# Mutating an antibody Fv against a bacterial GIY-YIG domain-containing protein

Target, a GIY-YIG domain-containing protein (residues unprefixed): MKLLLSFSTKAGTFYIGQSNDGRFHPIYNDESLGSYAKHWQATEDLATNATFSVLHSTTGELLDTSRLGIPEDPSEWERIR

Starting Fv (H: for heavy, L: for light, each chain numbered sequentially): VH: QVQLQESGPGLVKPSETLSLTCTVSGFSSSYAWWHWVRQAPGKGLEWLGVITSSGTTFYNTPFTSRLTISVDTSKNQFSLKLSSVTAADTAVYYCARMGKHYFDHWGQGTLVTVSS VL: EIVLTQSPDFQSVTPKEKVTITCRASQSVSKSLHWYQQKPDQSPKLLIKHASELVSGIPSRFSGSGSGTDFTLTINSLEAEDAATYYCQQAKRLPLTFGQGTKLEIK

Co-folded model of the target and the binder:
């Protein structure tokens, strides 16, 4: 998994990574939240709370990622490389 | 298109280990979380625990010392082991898939009776 | 642990009547509250997700409302096939918990 984008929130940092098969993954706490053909689909689903389950490791809360200020637009994310 | 099927012995002796396997068939995302839920005869639903897509486990408080959930990705299976069973562990056991914090697919359930 | 208390535990109902089932959480679960139907000898079936979103394929006579601690499942015009036990389930945090169930029977 090669990390491409990051975005920091009050609940921690989210990443967009690319696996060897070329698919894109929204990542939280080193866990993939889904597999997408395009990276903007991953950022959009994070921003709209449409990914798979997201657990805040210290509080046990199952997060609503649409309330964390995550941008749908991948250009508003920080590039890692 | 996703189907879940529980399998294992229907009768377990007290003090022994209850062991069940959930087989996942059809297309399923490897990013879903896999749960065990049980229901004693005539009673309500009780959440037992979960294994995440990364293999991390979380168990309901009464079961933390007796419950083990594991996954075999090569066989598309996940398992439940409950040690030191008593008659209170007699129940229908369900495996279930969680996509976004609700159970969207359930197995058919399997009755496990704890009796001498 | 978030405790969910349903009301009533049991209700005998006449077809075409409106039925209301409540679920009260011991602390706020926001909209992370889901409803299931379970018929005898069957697995639970998801009806309503996120408090009020009707699942595809579920009849429109079912609806859900609420947020925070007080939630309601409504069956606007009961049909005989709706005889079942209904459960609420919270997913605000682990451990996941269910209400004790509400059994509906036809008079």
């Amino acid at each position: 998994m090669k990390l491409l984008l990051s975005f920091s929130t009050k609940a921690g940092t989210f990443y967009i990574g690319q696996s060897n098969d070329g698919r894109f993954h929204p990542i939280y706490n080193d866990e993939s939240l889904g597999s997408y053909a395009k990276h903007w689909q991953a950022t959009e689903d994070l921003a709209t709370n449409a990914t798979f389950s997201v657990l805040h490791s210290t509080t046990g809360e199952l997060l609503d990622t649409s309330r964390l200020g995550i941008p749908e637009d991948p250009s508003e994310w920080e590039r890692i490389r | 298109q996703v189907q879940l099927q529980e399998s294992g012995p229907g009768l377990v002796k007290p003090s022994e280990t209850l062991s069940l396997t959930c087989t996942v068939s059809g297309f399923s995302s490897s990013y879903a979380w896999w749960h065990w839920v049980r229901q004693a005869p005539g009673k309500g639903l009780e959440w037992l625990g979960v294994i995440t897509s990364s293999g991390t486990t979380f168990y309901n408080t009464p079961f933390t010392s007796r419950l083990t959930i594991s996954v075999d990705t090569s066989k598309n299976q996940f398992s439940l082991k409950l040690s030191s069973v008593t008659a209170a562990d007699t129940a229908v056991y369900y495996c279930a898939r969680m996509g976004k914090h609700y159970f969207d697919h359930w197995g058919q359930g399997t009755l496990v009776t704890v009796s001498s | 642990e978030i405790v969910l208390t349903q009301s009533p535990d049991f209700q005998s109902v006449t077809p075409k009547e409106k039925v209301t089932i409540t679920c009260r959480a011991s602390q706020s679960v926001s909209k992370s509250l889901h409803w299931y139907q379970q018929k005898p000898d069957q697995s639970p079936k998801l009806l309503i997700k996120h408090a009020s979103e009707l699942v595809s394929g579920i009849p429109s006579r079912f609806s859900g409302s609420g947020s925070g601690t007080d939630f309601t499942l409504t069956i606007n015009s009961l049909e005989a096939e709706d005889a079942a036990t209904y459960y609420c389930q919270q997913a605000k945090r682990l451990p996941l918990t269910f209400g004790q169930g509400t059994k509906l029977e036809i008079k």

Every structure and binding outcome here is computed rather than measured.

## L:K92->F

Q: What happens when phenylalanine replaces this CDR-L3 lysine?

A: Predicted binding is about the same. The salt bridge to E61 gives way to packing against it, while the backbone hydrogen bond with L62 stays. The charge appears dispensable.

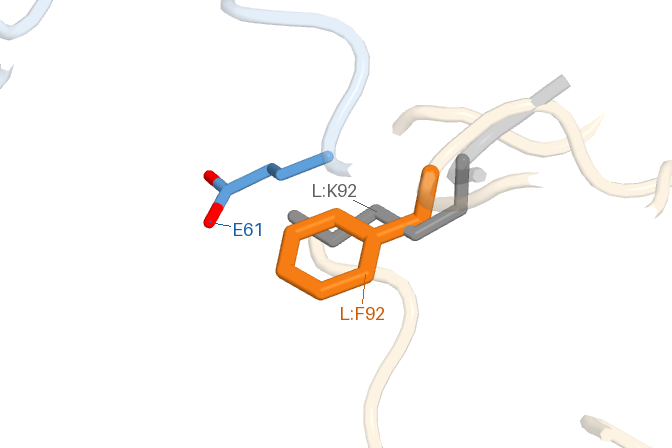
L:K92->F beside E61, with the old side chain gray, the new one orange and the target blue. Throughout, dashed lines are the polar contacts of just the one model drawn; the discussion ignores those that don't recur across predictions.

## L:R93->L

Q: How does leucine fare at the next CDR-L3 position?

A: The mutation is computed to be neutral. Arginine's hydrogen bond to the T59 backbone is exchanged for packing against G60 and E61, apparently an even trade.

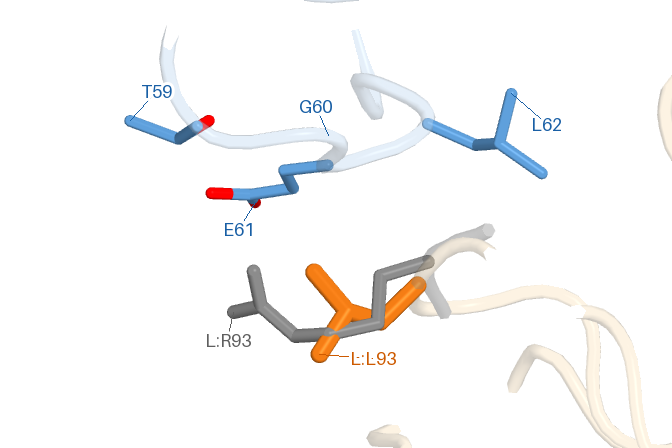
L:R93->L with target residues T59 through L62.

## L:L94->I

Q: Does the branching of this CDR-L3 side chain matter?

A: Hardly, by the model. Isoleucine keeps the L55 contact and the backbone hydrogen bond with G60, and also rests against G60.

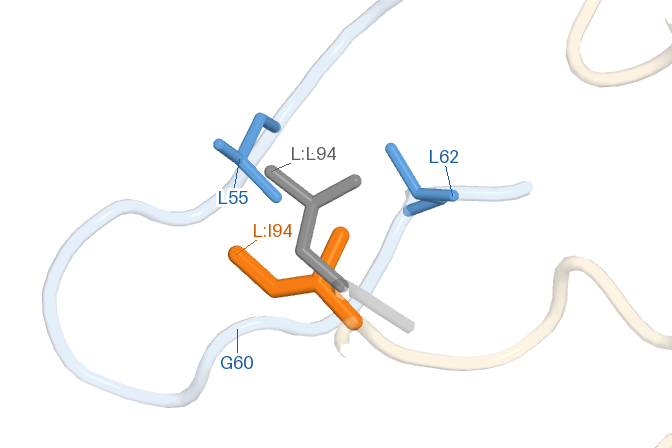
L:L94->I with L55, G60 and L62.

## H:G99->A

Q: What does adding a methyl group here in CDR-H3 do?

A: It leaves predicted binding essentially unchanged. Both residues hydrogen-bond to target S53 through their backbone, which requires no side chain.

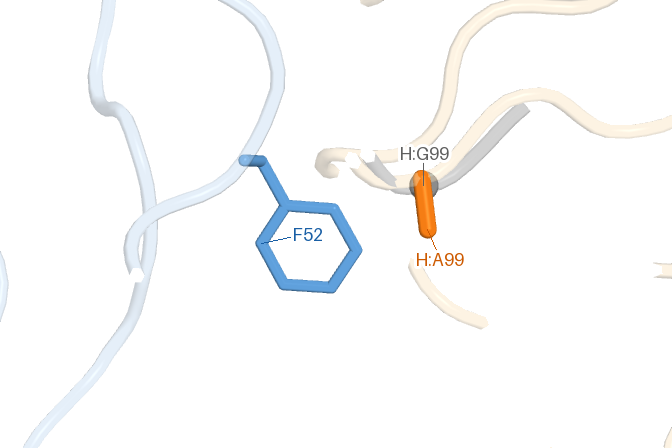
H:G99->A beside F52.

## L:R93->N

Q: How does a short, uncharged amide compare with this CDR-L3 arginine?

A: The variant is an equivalent predicted binder. Asparagine preserves the bond to the T59 backbone and lies against G60 and E61. Since leucine also serves, the position seems permissive.

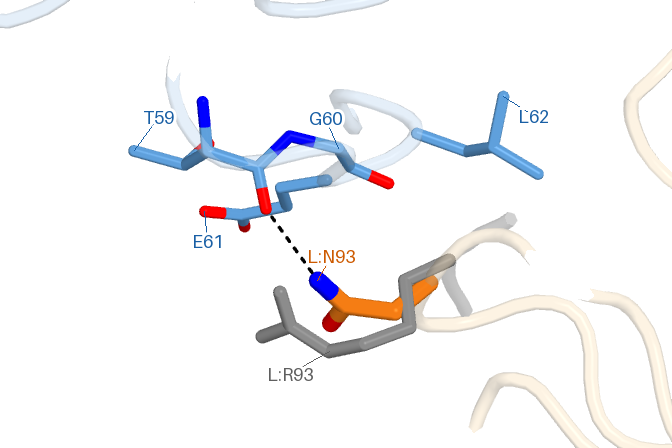
L:R93->N with target residues T59 through L62.

## H:A32->G

Q: What follows from removing this CDR-H1 methyl group?

A: The mutation is predicted to impair binding. Alanine sits against F52, which glycine only grazes. H:S29 also loses F52, and H:Y31 loses L33 and G34, although H:T52 gains a hydrogen bond to E31. The methyl may help seat the whole loop.

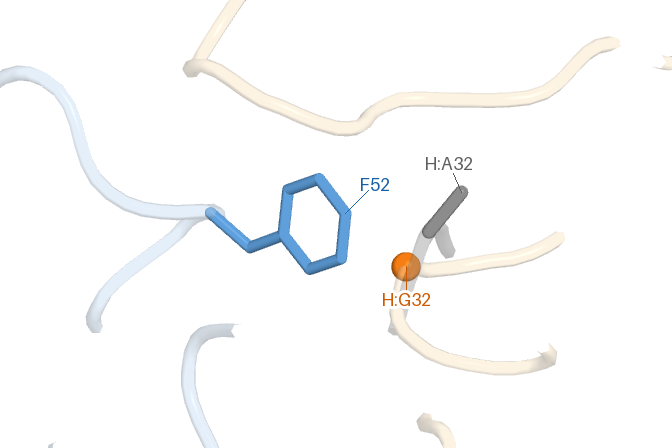
H:A32->G beside F52.

## H:W33->H

Q: How does a smaller, more polar ring fare in CDR-H1?

A: This variant is a better predicted binder and becomes the running best. Tryptophan contacts S53, L55 and L62; histidine keeps only S53 but hydrogen-bonds to E31. A polar partner for that carboxylate may be worth more than bulk. Elsewhere, H:H101 gains a backbone hydrogen bond to S53 and L:L94 settles against G60, while H:Y31 loses L33 and H:K100 loses its bond to T51.

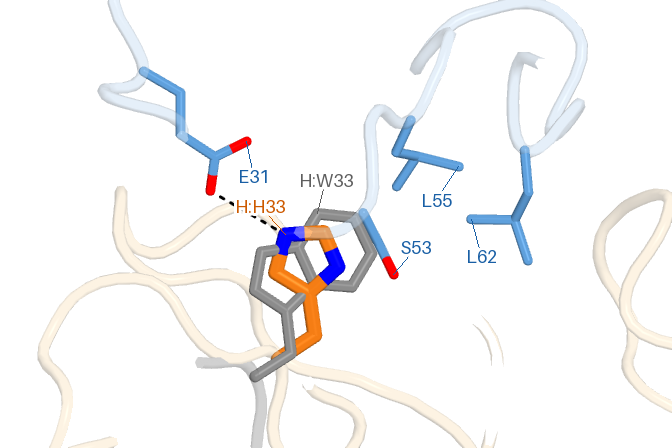
H:W33->H with E31, S53, L55 and L62.

## H:S54->G

Q: With H:H33 in place, what if this CDR-H2 serine loses its side chain?

A: Little changes in predicted binding. The serine only brushes E31 in the running best, whereas glycine bonds to it through the backbone. H:H33 and the H:S53 backbone lose their hydrogen bonds to E31, perhaps cancelling the gain.

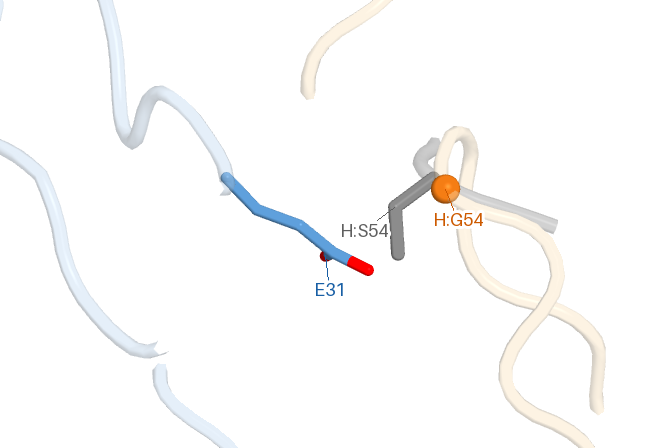
H:S54->G beside E31.

## H:F58->W

Q: What does a larger aromatic ring do at this CDR-H2 position?

A: The variant is predicted to bind more tightly and takes over as the running best. Phenylalanine has no stable target contact by this stage, but tryptophan lies along the loop from S57 to G60. Its broader ring plausibly bridges a gap. H:K100 also regains hydrogen bonds to N49 and the T51 backbone.

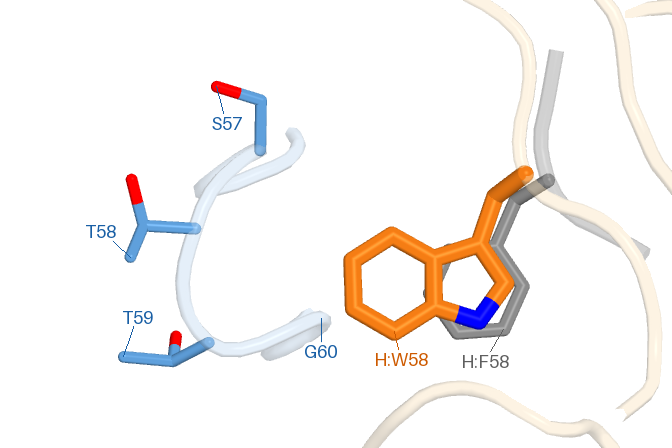
H:F58->W with target residues S57 through G60.

## H:W58->Y

Q: How does tyrosine compare with the new tryptophan?

A: It makes a poorer predicted binder, so tryptophan stays. Tyrosine touches L55 instead of the S57 to G60 stretch, and H:K100 loses its regained bonds. New hydrogen bonds from H:T52 and H:S54 to E31 apparently fail to compensate. Tryptophan's reach seems to matter more than aromaticity alone.

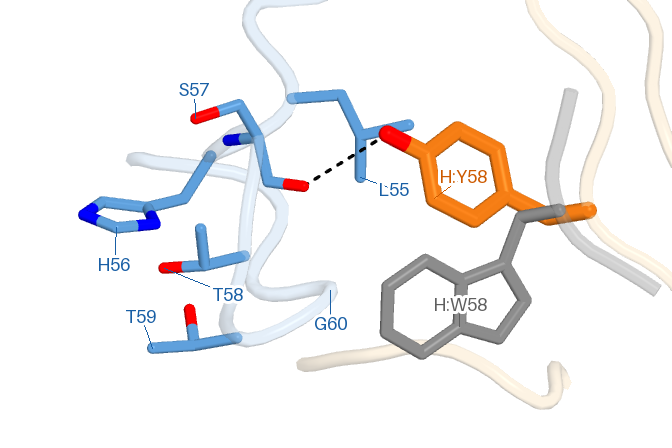
H:W58->Y with target residues L55 through G60.

## H:S53->T

Q: What if this CDR-H2 serine gains a methyl branch?

A: The computed effect is negligible. Serine hydrogen-bonds to E31 through backbone and side chain, while threonine merely skims E31 and S32. H:T52 and H:S54 pick up bonds to E31, which may compensate. H:W58 also gains contact with L55, and H:K100 loses its bonds to N49 and T51.

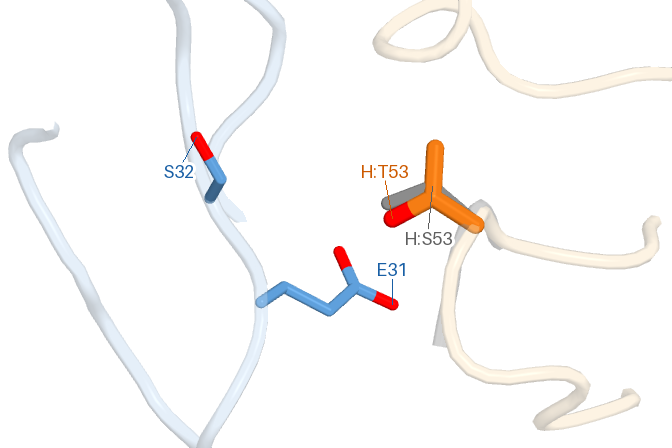
H:S53->T with E31 and S32.

## L:L94->S

Q: How does a small polar residue fare in place of this CDR-L3 leucine?

A: The variant is far less likely to bind, by the model. Packing against L55 and G60 and the backbone bond with G60 disappear, leaving faint contact with G60 and E61. H:H33 and H:S53 also lose their bonds to E31, despite some new heavy-chain contacts. Because isoleucine is tolerated, hydrophobic bulk probably anchors this loop.

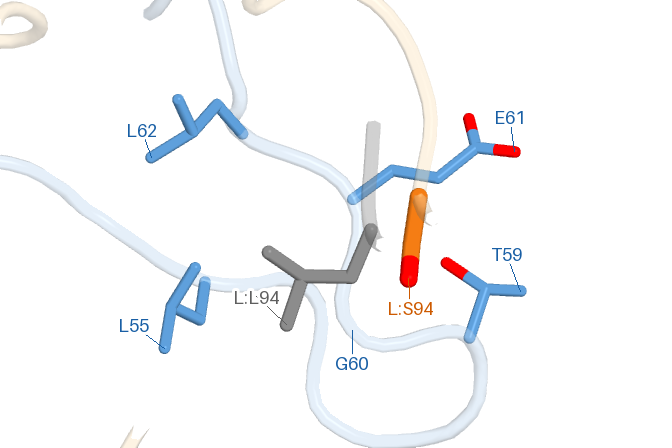
L:L94->S with L55 and T59 through L62.

## H:H33->E

Q: What happens with glutamate at this CDR-H1 position?

A: The mutation is computed to be strongly unfavorable. Histidine bonds to E31 and rests against S53, but the variant cannot be placed reliably on the target, so its contacts are unknown. Repulsion from E31 is a plausible cause.

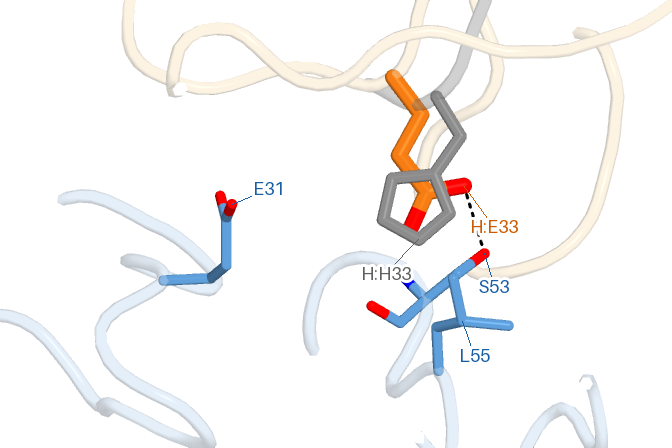
H:H33->E with E31, S53 and L55.

## H:S53->D

Q: And what does a carboxylate do near E31 in CDR-H2?

A: Predicted binding stays level with the running best. Aspartate gives up serine's bonds to E31 and makes no lasting contact, and H:H33 loses its E31 bond too. H:T52 and H:S54 again step in, suggesting that E31 can switch partners.

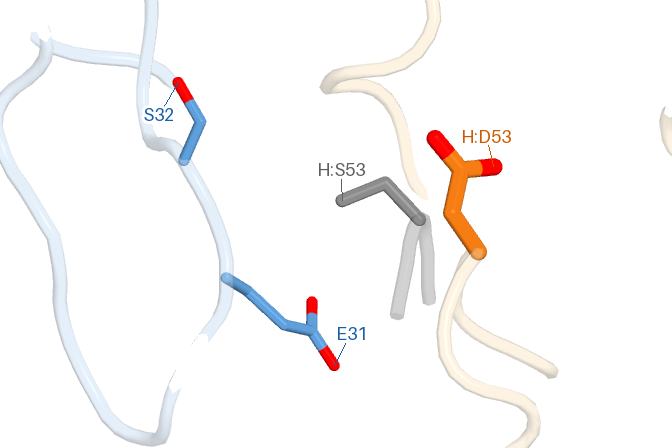
H:S53->D with E31 and S32.

## H:H101->N

Q: What comes of swapping this CDR-H3 ring for an amide?

A: The swap is predicted to improve binding and is carried into the running best. Asparagine keeps the backbone bond to S53 and the L62 contact, and replaces packing against S53 with a side-chain hydrogen bond. A compact amide may suit that small polar residue better. H:W58 gains a bond to the S57 backbone but loses T58, and H:A32 loses F52.

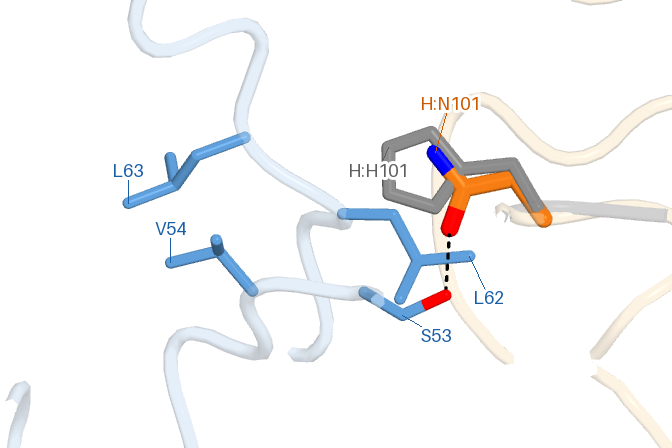
H:H101->N with S53, V54, L62 and L63.

## L:S30->D

Q: What does a negative charge do at this CDR-L1 position?

A: It makes no clear difference to predicted binding. Serine has no persistent target contact, and aspartate forms a salt bridge with R67, while H:K100 adds contacts with T51 and F52. The contacts do not explain the lack of benefit.

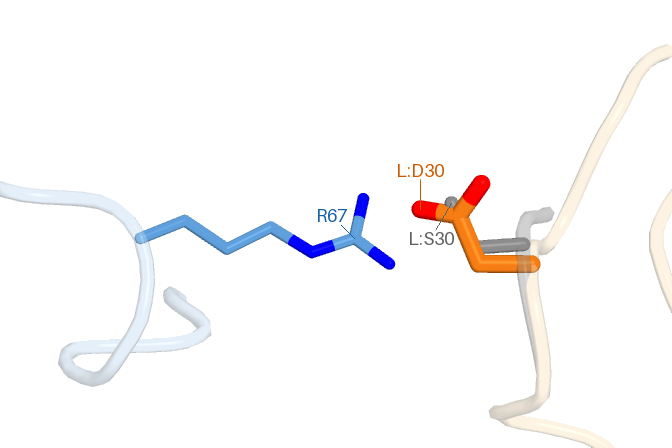
L:S30->D beside R67.

## H:K100->D

Q: What if the charge at this CDR-H3 position is reversed?

A: The variant is predicted to bind more weakly. Lysine hydrogen-bonds to N49 and the T51 backbone and lies against N49 and F52. Aspartate makes only glancing contacts, probably because it is shorter and cannot donate those bonds. H:F27 and H:A32 gain contact with F52, but H:S29, H:Y31 and H:S54 lose F52, L33 and E31, respectively.

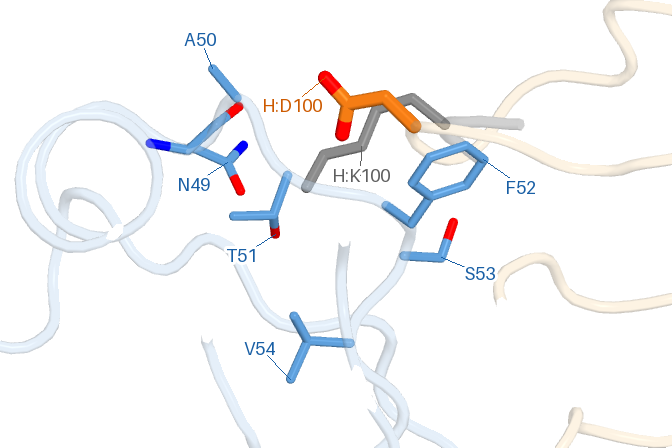
H:K100->D with target residues N49 through V54.

## H:W33->H, H:F58->W and H:H101->N together

The overall best design carries these three mutations and is a far better predicted binder than the start.

Its sequence: VH: QVQLQESGPGLVKPSETLSLTCTVSGFSSSYAHWHWVRQAPGKGLEWLGVITSSGTTWYNTPFTSRLTISVDTSKNQFSLKLSSVTAADTAVYYCARMGKNYFDHWGQGTLVTVSS VL: EIVLTQSPDFQSVTPKEKVTITCRASQSVSKSLHWYQQKPDQSPKLLIKHASELVSGIPSRFSGSGSGTDFTLTINSLEAEDAATYYCQQAKRLPLTFGQGTKLEIK

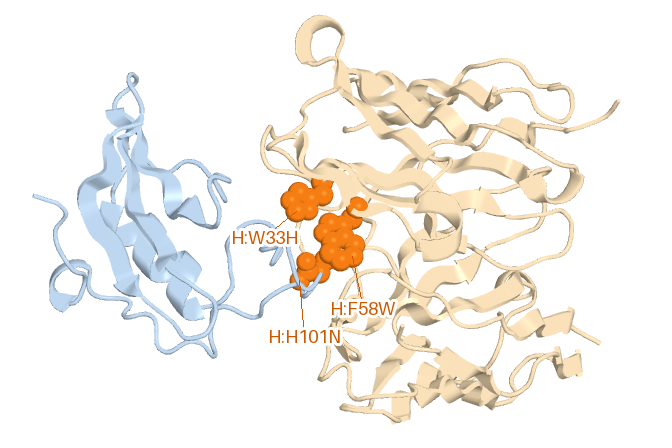
The final complex, with the target pale blue, the binder pale orange and the mutated side chains as orange spheres.

## What the predictions favor

Around E31 and S53, the predictions favor uncharged hydrogen-bonding side chains, namely H:H33 and H:N101, supported by the H:G99 backbone. Along L55 to G60 they favor bulk: the broad ring of H:W58, and leucine or isoleucine at L:94. Near N49 to F52 they prefer the long donor H:K100, with H:S29 and H:Y31 covering F52 and alanine retained at H:32.

The mutations tried at L:30, L:92, L:93, H:53, H:54 and H:99 make little predicted difference, even when a salt bridge is made or lost. The choices to avoid, by the model, are serine at L:94 and glutamate at H:33 above all, followed by aspartate at H:100, glycine at H:32 and a smaller aromatic ring at H:58.